# Side-chain edits in a minibinder against a Luteimonas ASCH domain

A valine at the very end of the target chain is the only strand residue in a site otherwise built from loops. The target is an ASCH domain-containing protein from an unclassified Luteimonas, possibly one domain of it, and the binder is a helical, 69-residue minibinder. All structures and binding effects here are computed, not measured.

Target: MIPTLEFDNPIFHPGRNTTIRRGDRWHPVPQVRLRLRDGSLSPPTALETALKKFSDLSQSDIAFEHDPKCRSLAGLLREMQRIYPGFDPGEDITVCHFNV

Starting binder: MSRRERRRRRRERERAERRLPEPSLEGLLEYLRQALRYARRGGSEENRQAVEFYLRLAVYAARALRAQQ

Structure prediction before any mutation:
């Protein structure tokens, strides 16, 4: 079964998109379906994943972040802490890339 | 001009051409193109879902472009 990747803000741009997820739950997951705000589901979509510490992220890792608020490391940290209370930058995260 | 410099200029041009993330007419047209691609595959439920997905993205892009004006 292909899992569904849910988003707090399901906006995407054409081509490469990135989302950051706490922990290793999504690594490795080879395919997902993307859900839009109205519930619409994508076709099976390849997911490229990498596991690393949040503190090891570079700007290039997040250049294609699907949410504009998360395209800077500072903005991403604020959103991670909002979504995941108590989130620490020393934690493992999964960098997920997909195309729409 | 060196090979390295030519490759750098090409990469810079390609990067500029792929600049994201603002809504754009180019992006809207790409979503419509994807919707057509799936529509041509036939009437399976999965193909219909994919068509709806990309049409929804196209509508969102169109609304965003309109709001910029």
């Amino acid at each position: 079964m292909i899992p569904t990747l849910e988003f707090d803000n399901p906006i995407f741009h054409p081509g490469r998109n990135t989302t950051i997820r706490r922990g290793d739950r999504w690594h490795p997951v080879p395919q997902v379906r993307l859900r839009l705000r109205d519930g619409s589901l994508s076709p099976p979509t390849a997911l490229e994943t990498a596991l690393k510490k949040f503190s090891d992220l570079s700007q290039s890792d997040i250049a294609f972040e699907h949410d504009p608020k998360c395209r800077s490391l500072a903005g991403l940290l604020r959103e991670m802490q909002r979504i995941y209370p108590g989130f620490d930058p020393g934690e493992d995260i999964t960098v997920c890339h997909f195309n729409v | 001009m060196s090979r390295r410099e030519r490759r750098r200029r090409r990469r810079e041009r390609e990067r500029a051409e792929r600049r994201l993330p603002e809504p754009s007419l180019e992006g809207l047209l790409e979503y419509l193109r994807q919707a057509l691609r799936y529509a041509r595959r036939g009437g399976s439920e999965e193909n219909r879902q994919a068509v709806e997905f990309y049409l929804r993205l196209a509508v969102y892009a169109a609304r965003a472009l309109r709001a910029q004006q």

Each variant is made from, and compared with, the best design so far, called the incumbent. Edited residues always belong to the binder.

## 1. Tyr31Phe

Tyr31, in helix 2, hydrogen-bonds to the backbone of target Phe12 and rests against Pro14. With Tyr31Phe, the variant ranks far higher and becomes the incumbent.

The hydrogen bond is gone, but the ring now contacts target Phe12, His13, Pro14 and Val100. Binder Phe53 and Leu57 also reach Val100, and Pro21 meets target Phe64. Removing the hydroxyl probably lets the ring settle deeper into a largely nonpolar patch.

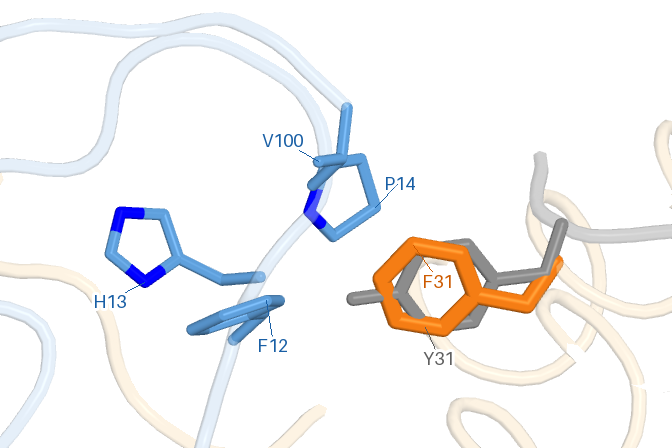
Tyr31Phe beside target Phe12, His13, Pro14 and Val100, with the old side chain gray, the new one orange and target residues blue. Dashes in these pictures mark polar contacts in a single prediction; the description keeps to bonds found in a majority of the models.

## 2. Arg19Lys, Phe31His and Phe53His

Arg19, in helix 1, grazes target Phe64, and Phe31 occupies the patch around Pro14. Phe53, in helix 3, lies against target Phe12, Leu34, Leu36, Leu41, Ser42 and Val100. Together the three edits are predicted to be strongly deleterious.

No reliable pose emerges. Smaller, more polar histidine rings plausibly suit these greasy surfaces poorly, though no edit is isolated.

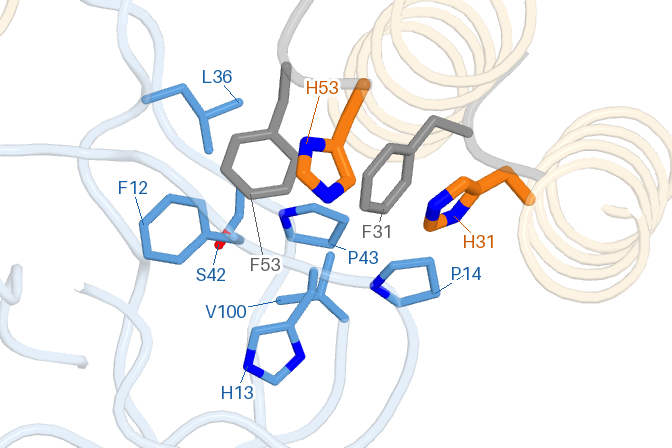
Phe53His and Phe31His with target Phe12, His13, Pro14, Leu36, Pro43 and Val100.

## 3. Arg19Glu, Glu22Asp and Ala50Lys

Arg19 and the loop residue Glu22 only brush target Phe64 and Arg71, respectively, while Ala50 in helix 3 sits against target Pro43. This variant ranks far lower.

The binder cannot be placed with confidence. A long, charged lysine may not fit where alanine meets the proline, but the acidic edits could also contribute.

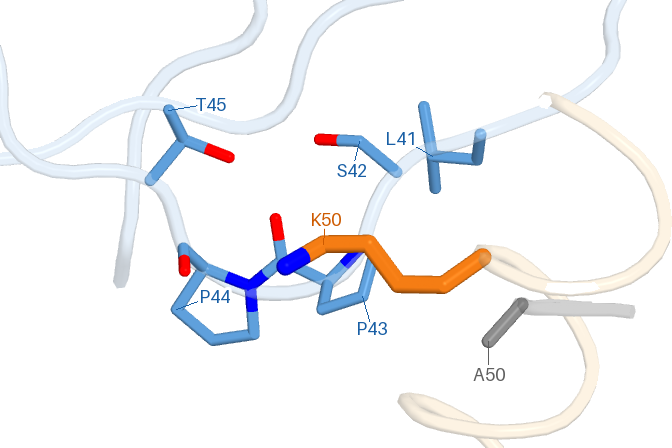
Ala50Lys, overlaid on the incumbent's pose, with target Leu41 through Thr45.

## 4. Glu46Arg, Phe53Arg and Leu57Gln

Along helix 3, Glu46 lightly touches target Arg33, Phe53 covers the target's leucine cluster, and Leu57 contacts Phe12, Leu36 and Val100. The combination falls far below the incumbent.

Its pose is uncertain. Charged or polar groups replace two hydrophobic side chains, and a positive charge is introduced near Arg33; any of these could be costly.

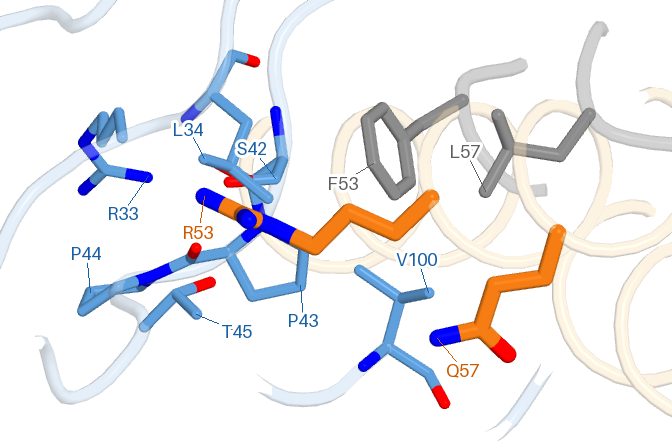
Phe53Arg and Leu57Gln, overlaid on the incumbent's pose, with target Arg33, Leu34, Pro43 and Val100.

## 5. Phe53Pro

Phe53 spans the target surface from Leu41 to Phe12 and Val100. Proline here is predicted to be highly deleterious.

No dependable complex results. Proline removes the broad ring and lacks the backbone amide hydrogen that a helix uses, so both packing and helix shape probably suffer.

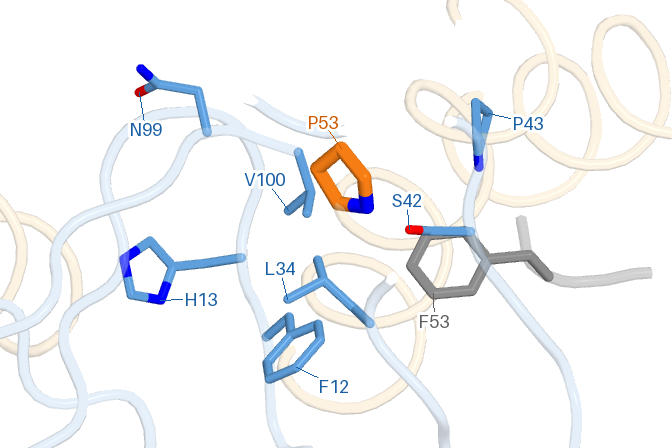
Phe53Pro, overlaid on the incumbent's pose, with target Phe12, Leu34, Ser42, Pro43 and Val100.

## 6. Pro21Glu

Pro21, in helix 1, contacts target His13, Phe64 and Arg71, and its backbone hydrogen-bonds to Arg71. The glutamate variant ranks much lower.

Despite the possibility of a salt bridge to Arg71, the binder has no well-defined placement. A carboxylate is probably a poor partner for the neighboring rings.

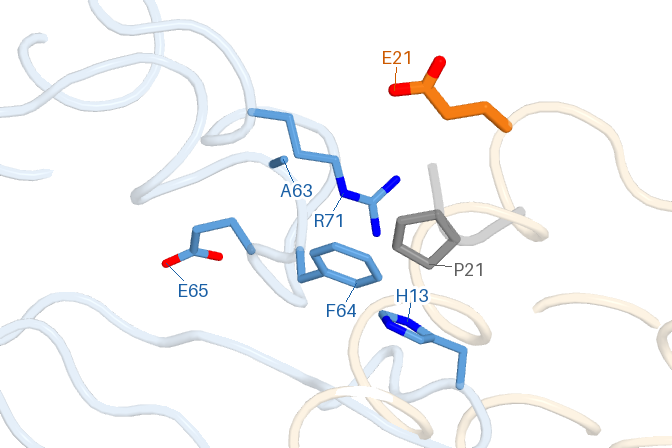
Pro21Glu, overlaid on the incumbent's pose, with target His13, Phe64, Glu65 and Arg71.

## 7. Glu30Arg

Glu30, in helix 2, leans on target Pro14. Reversing its charge is predicted to be deleterious.

Arginine keeps the same contact, so the contacts do not explain the decline.

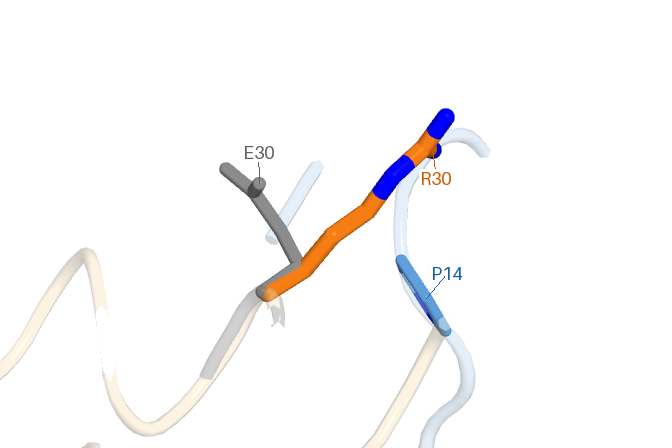
Glu30Arg beside target Pro14.

## 8. Pro21Asp

Aspartate replaces the proline that lies against target His13, Phe64 and Arg71. The result ranks far beneath the incumbent.

As with glutamate, the pose is unreliable. Failure at both side-chain lengths suggests that the acidic group is the problem, perhaps aggravated by nearby target Glu65.

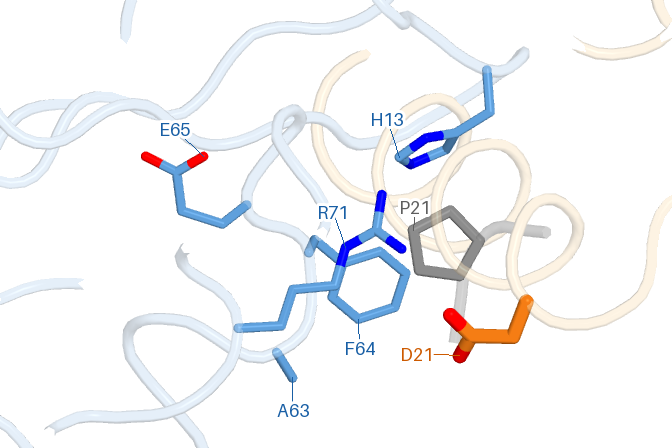
Pro21Asp, overlaid on the incumbent's pose, with target His13, Phe64, Glu65 and Arg71.

## 9. Pro21Leu

Leucine takes the place of Pro21, with its contacts to target His13, Phe64 and Arg71 and its backbone hydrogen bond. The edit is predicted to be beneficial and is carried forward.

Leu21 keeps those neighbors without the hydrogen bond. Binder Glu17 now touches target Phe64, and Tyr54 reaches Val100. Given the two acids, this position appears to favor nonpolar packing, which leucine may supply better than proline.

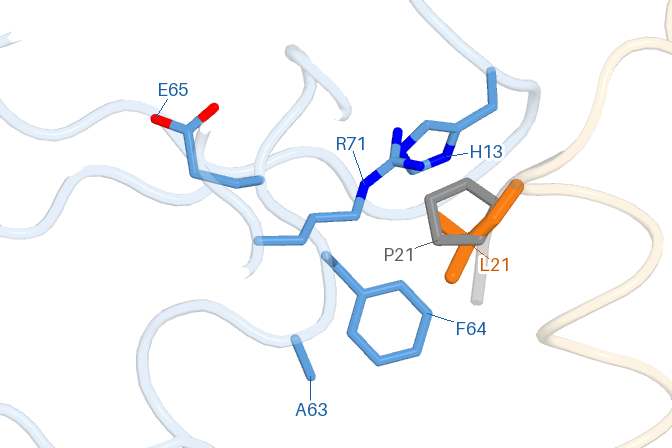
Pro21Leu with target His13, Ala63, Phe64, Glu65 and Arg71.

## 10. Arg56Gln, Leu57Gly and Tyr60Val

In helix 3, Arg56 lies against target Leu36 and forms a salt bridge with Asp38. Leu57 contacts target Phe12, Leu36 and Val100, and Tyr60 touches Pro10. Changing all three ranks far lower.

Gln56 retains Leu36 but only hydrogen-bonds to Asp38, Gly57 makes no lasting contact, and Val60 shifts to target Ile11. The lost charge pair, the vacated leucine site and glycine's weak helix preference are all plausible causes.

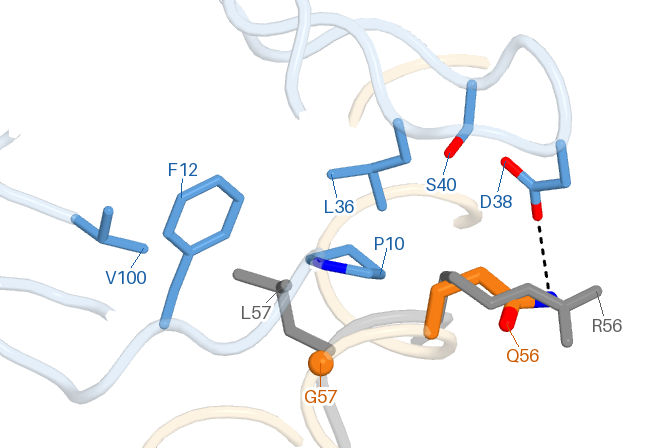
Arg56Gln and Leu57Gly with target Phe12, Leu36, Asp38, Ser40 and Val100.

## 11. Tyr60Ala

Tyr60 rests on target Pro10. Trimming it to alanine is predicted to be neutral, and the incumbent stays.

Ala60 has no steady partner. Binder Glu22 gains a salt bridge to target Arg71, Arg56 a hydrogen bond to Ser40, and Phe53 contact with Pro43. Meanwhile, binder Tyr38 leaves Pro43, Glu46 loses its salt bridge to Arg33, and Phe53 leaves Phe12. These shifts may offset one another, and the tyrosine seems dispensable.

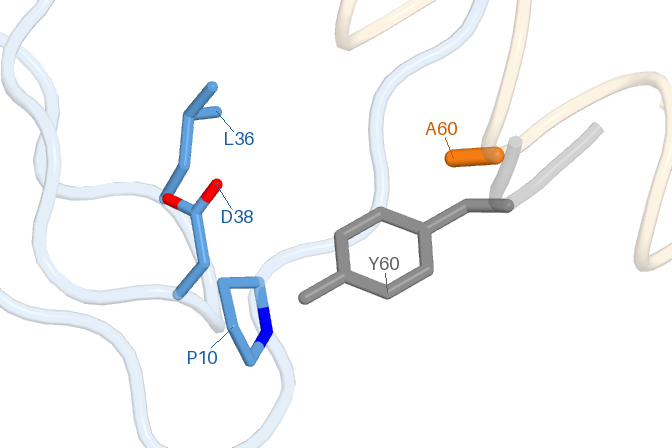
Tyr60Ala with target Pro10, Leu36 and Asp38.

## 12. Leu21Trp, Glu46Asp and Phe53Trp

Leu21 contacts target His13, Phe64 and Arg71, Glu46 pairs with Arg33, and Phe53 covers the leucine cluster, Phe12 and Val100. The predicted effect of the three edits is severely deleterious.

Trp21 gains a backbone hydrogen bond to Arg71 but loses Phe64, and the shorter Asp46 loses its salt bridge. Trp53 keeps the leucines while trading Phe12 and Val100 for Pro43. Binder Tyr38 and Ala50 leave Pro43 and Glu17 leaves Phe64, although Tyr60 reaches target Leu36 and Asp38. The larger rings may push the binder out of position, but the edits' effects cannot be separated.

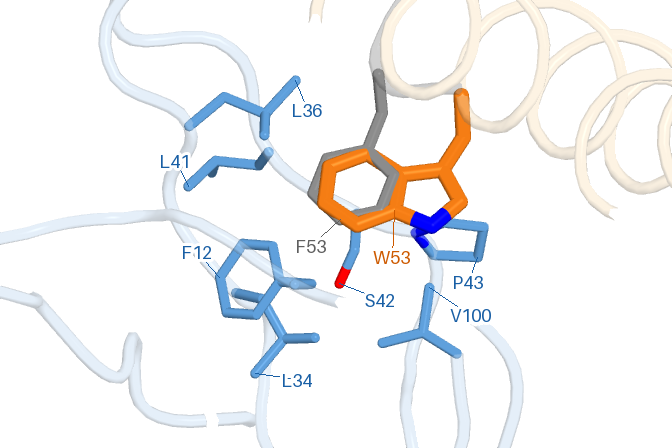
Phe53Trp with target Phe12, Leu34, Leu36, Leu41, Pro43 and Val100.

## 13. Phe31Lys

Phe31 sits among target Phe12, His13, Pro14 and Val100. Lysine in its place ranks much lower.

No convincing pose is found. Together with the tyrosine result, this suggests that the patch disfavors polar groups, whether hydroxyl or charged amine.

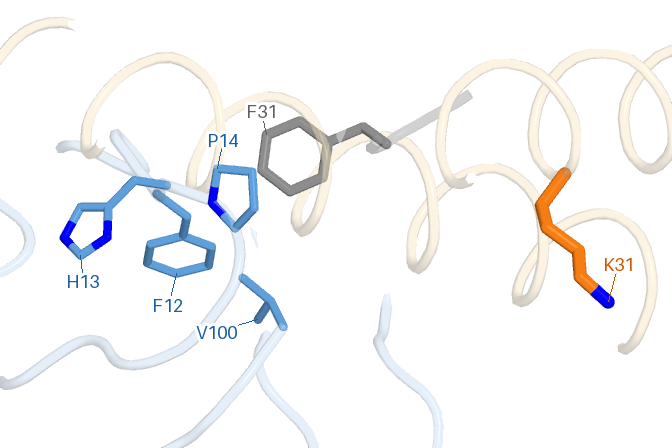
Phe31Lys, overlaid on the incumbent's pose, with target Phe12, His13, Pro14 and Val100.

## 14. Tyr54Trp

Tyr54, in helix 3, contacts target Val100. Tryptophan is predicted to be strongly deleterious.

The binder's placement becomes uncertain. The fused rings may be too wide for the space between target Pro43 and Val100.

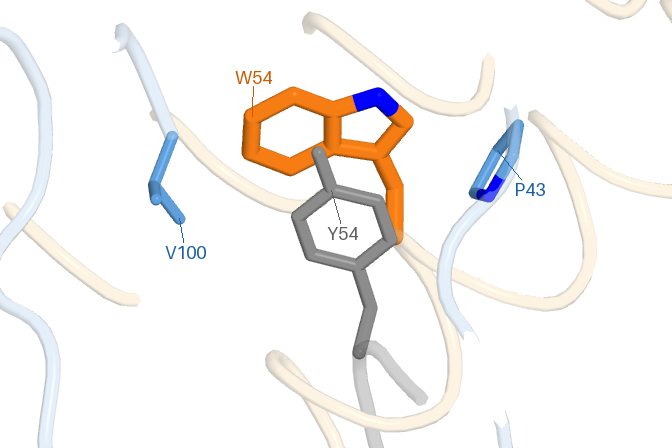
Tyr54Trp beside target Pro43 and Val100.

## 15. Tyr60Glu, Ala61Gln and Leu65Ile

Late in helix 3, Tyr60 touches target Pro10, while Ala61 and Leu65 have no steady target partners. This variant ranks higher and becomes the incumbent with all three edits.

Gln61 just reaches target Pro14, and Glu60 and Ile65 make no lasting contact. Binder Phe53 loses target Phe12 and Val100, and Leu57 also loses Val100. The contacts do not account for the gain, and no single edit can be credited.

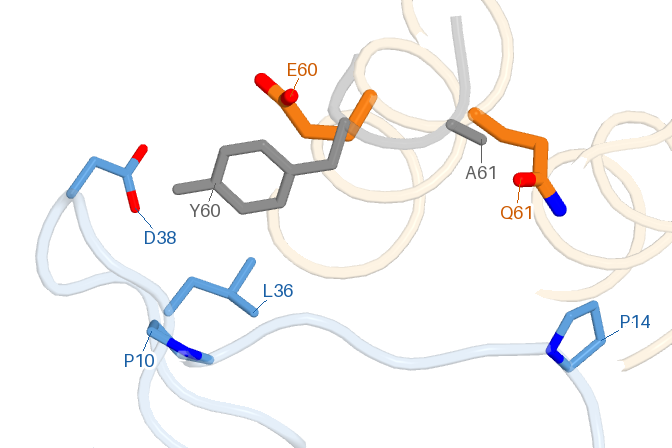
Tyr60Glu and Ala61Gln with target Pro10, Pro14, Leu36 and Asp38.

## 16. Glu52Val

Glu52, in helix 3, lies close to the like-charged target Asp38. Valine leaves the ranking essentially unchanged and is not adopted.

Val52 only skims target Ser40. The repulsion may be weak, or its relief may be offset by valine's poorer fit in a helix.

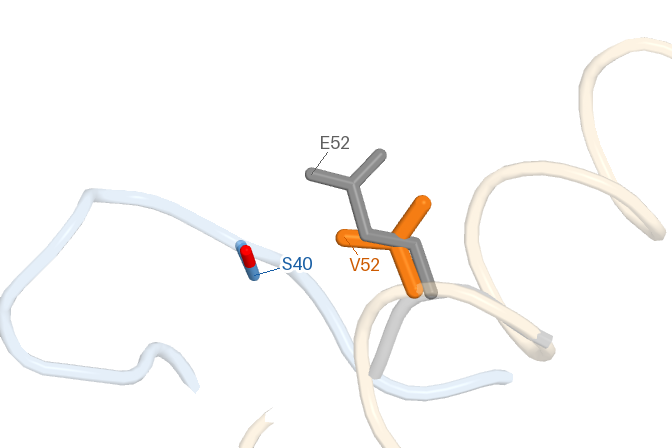
Glu52Val beside target Ser40.

## Best design and what the target favors

The best design is variant 15, which carries Pro21Leu, Tyr31Phe, Tyr60Glu, Ala61Gln and Leu65Ile. It ranks far higher than the start, and its interface is predicted with confidence.

Final binder: MSRRERRRRRRERERAERRLLEPSLEGLLEFLRQALRYARRGGSEENRQAVEFYLRLAVEQARAIRAQQ

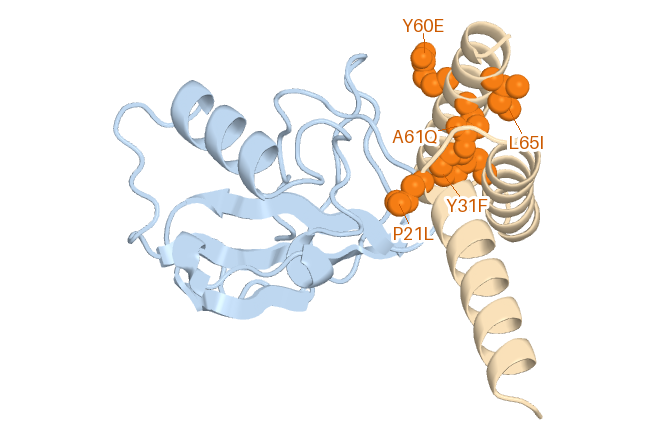
The final complex, with the target pale blue, the binder pale orange and side chains that differ from the start as orange spheres.

The predictions favor nonpolar side chains of well-matched size. On the binder, Phe31 covers target His13, Pro14 and Val100, and Leu21 meets His13, Phe64 and Arg71. Phe53 lies across target Leu34, Leu36, Leu41 and Ser42, Leu57 meets Phe12 and Leu36, and Tyr54 spans Pro43 and Val100. Binder Tyr38 and the small Ala50 also contact Pro43.

At the edges, the best design keeps salt bridges from binder Glu46 to target Arg33 and from Arg56 to Asp38. The evidence for these, as for Ala50 and Leu57, comes only from combined edits. Binder positions 52 and 60 appear more tolerant.

The predictions disfavor acids at binder position 21, arginine at 30, a hydroxyl or positive charge at 31, proline at 53 and tryptophan at 54. Variants with histidine, arginine or tryptophan at 53 also rank far lower, though always alongside other edits.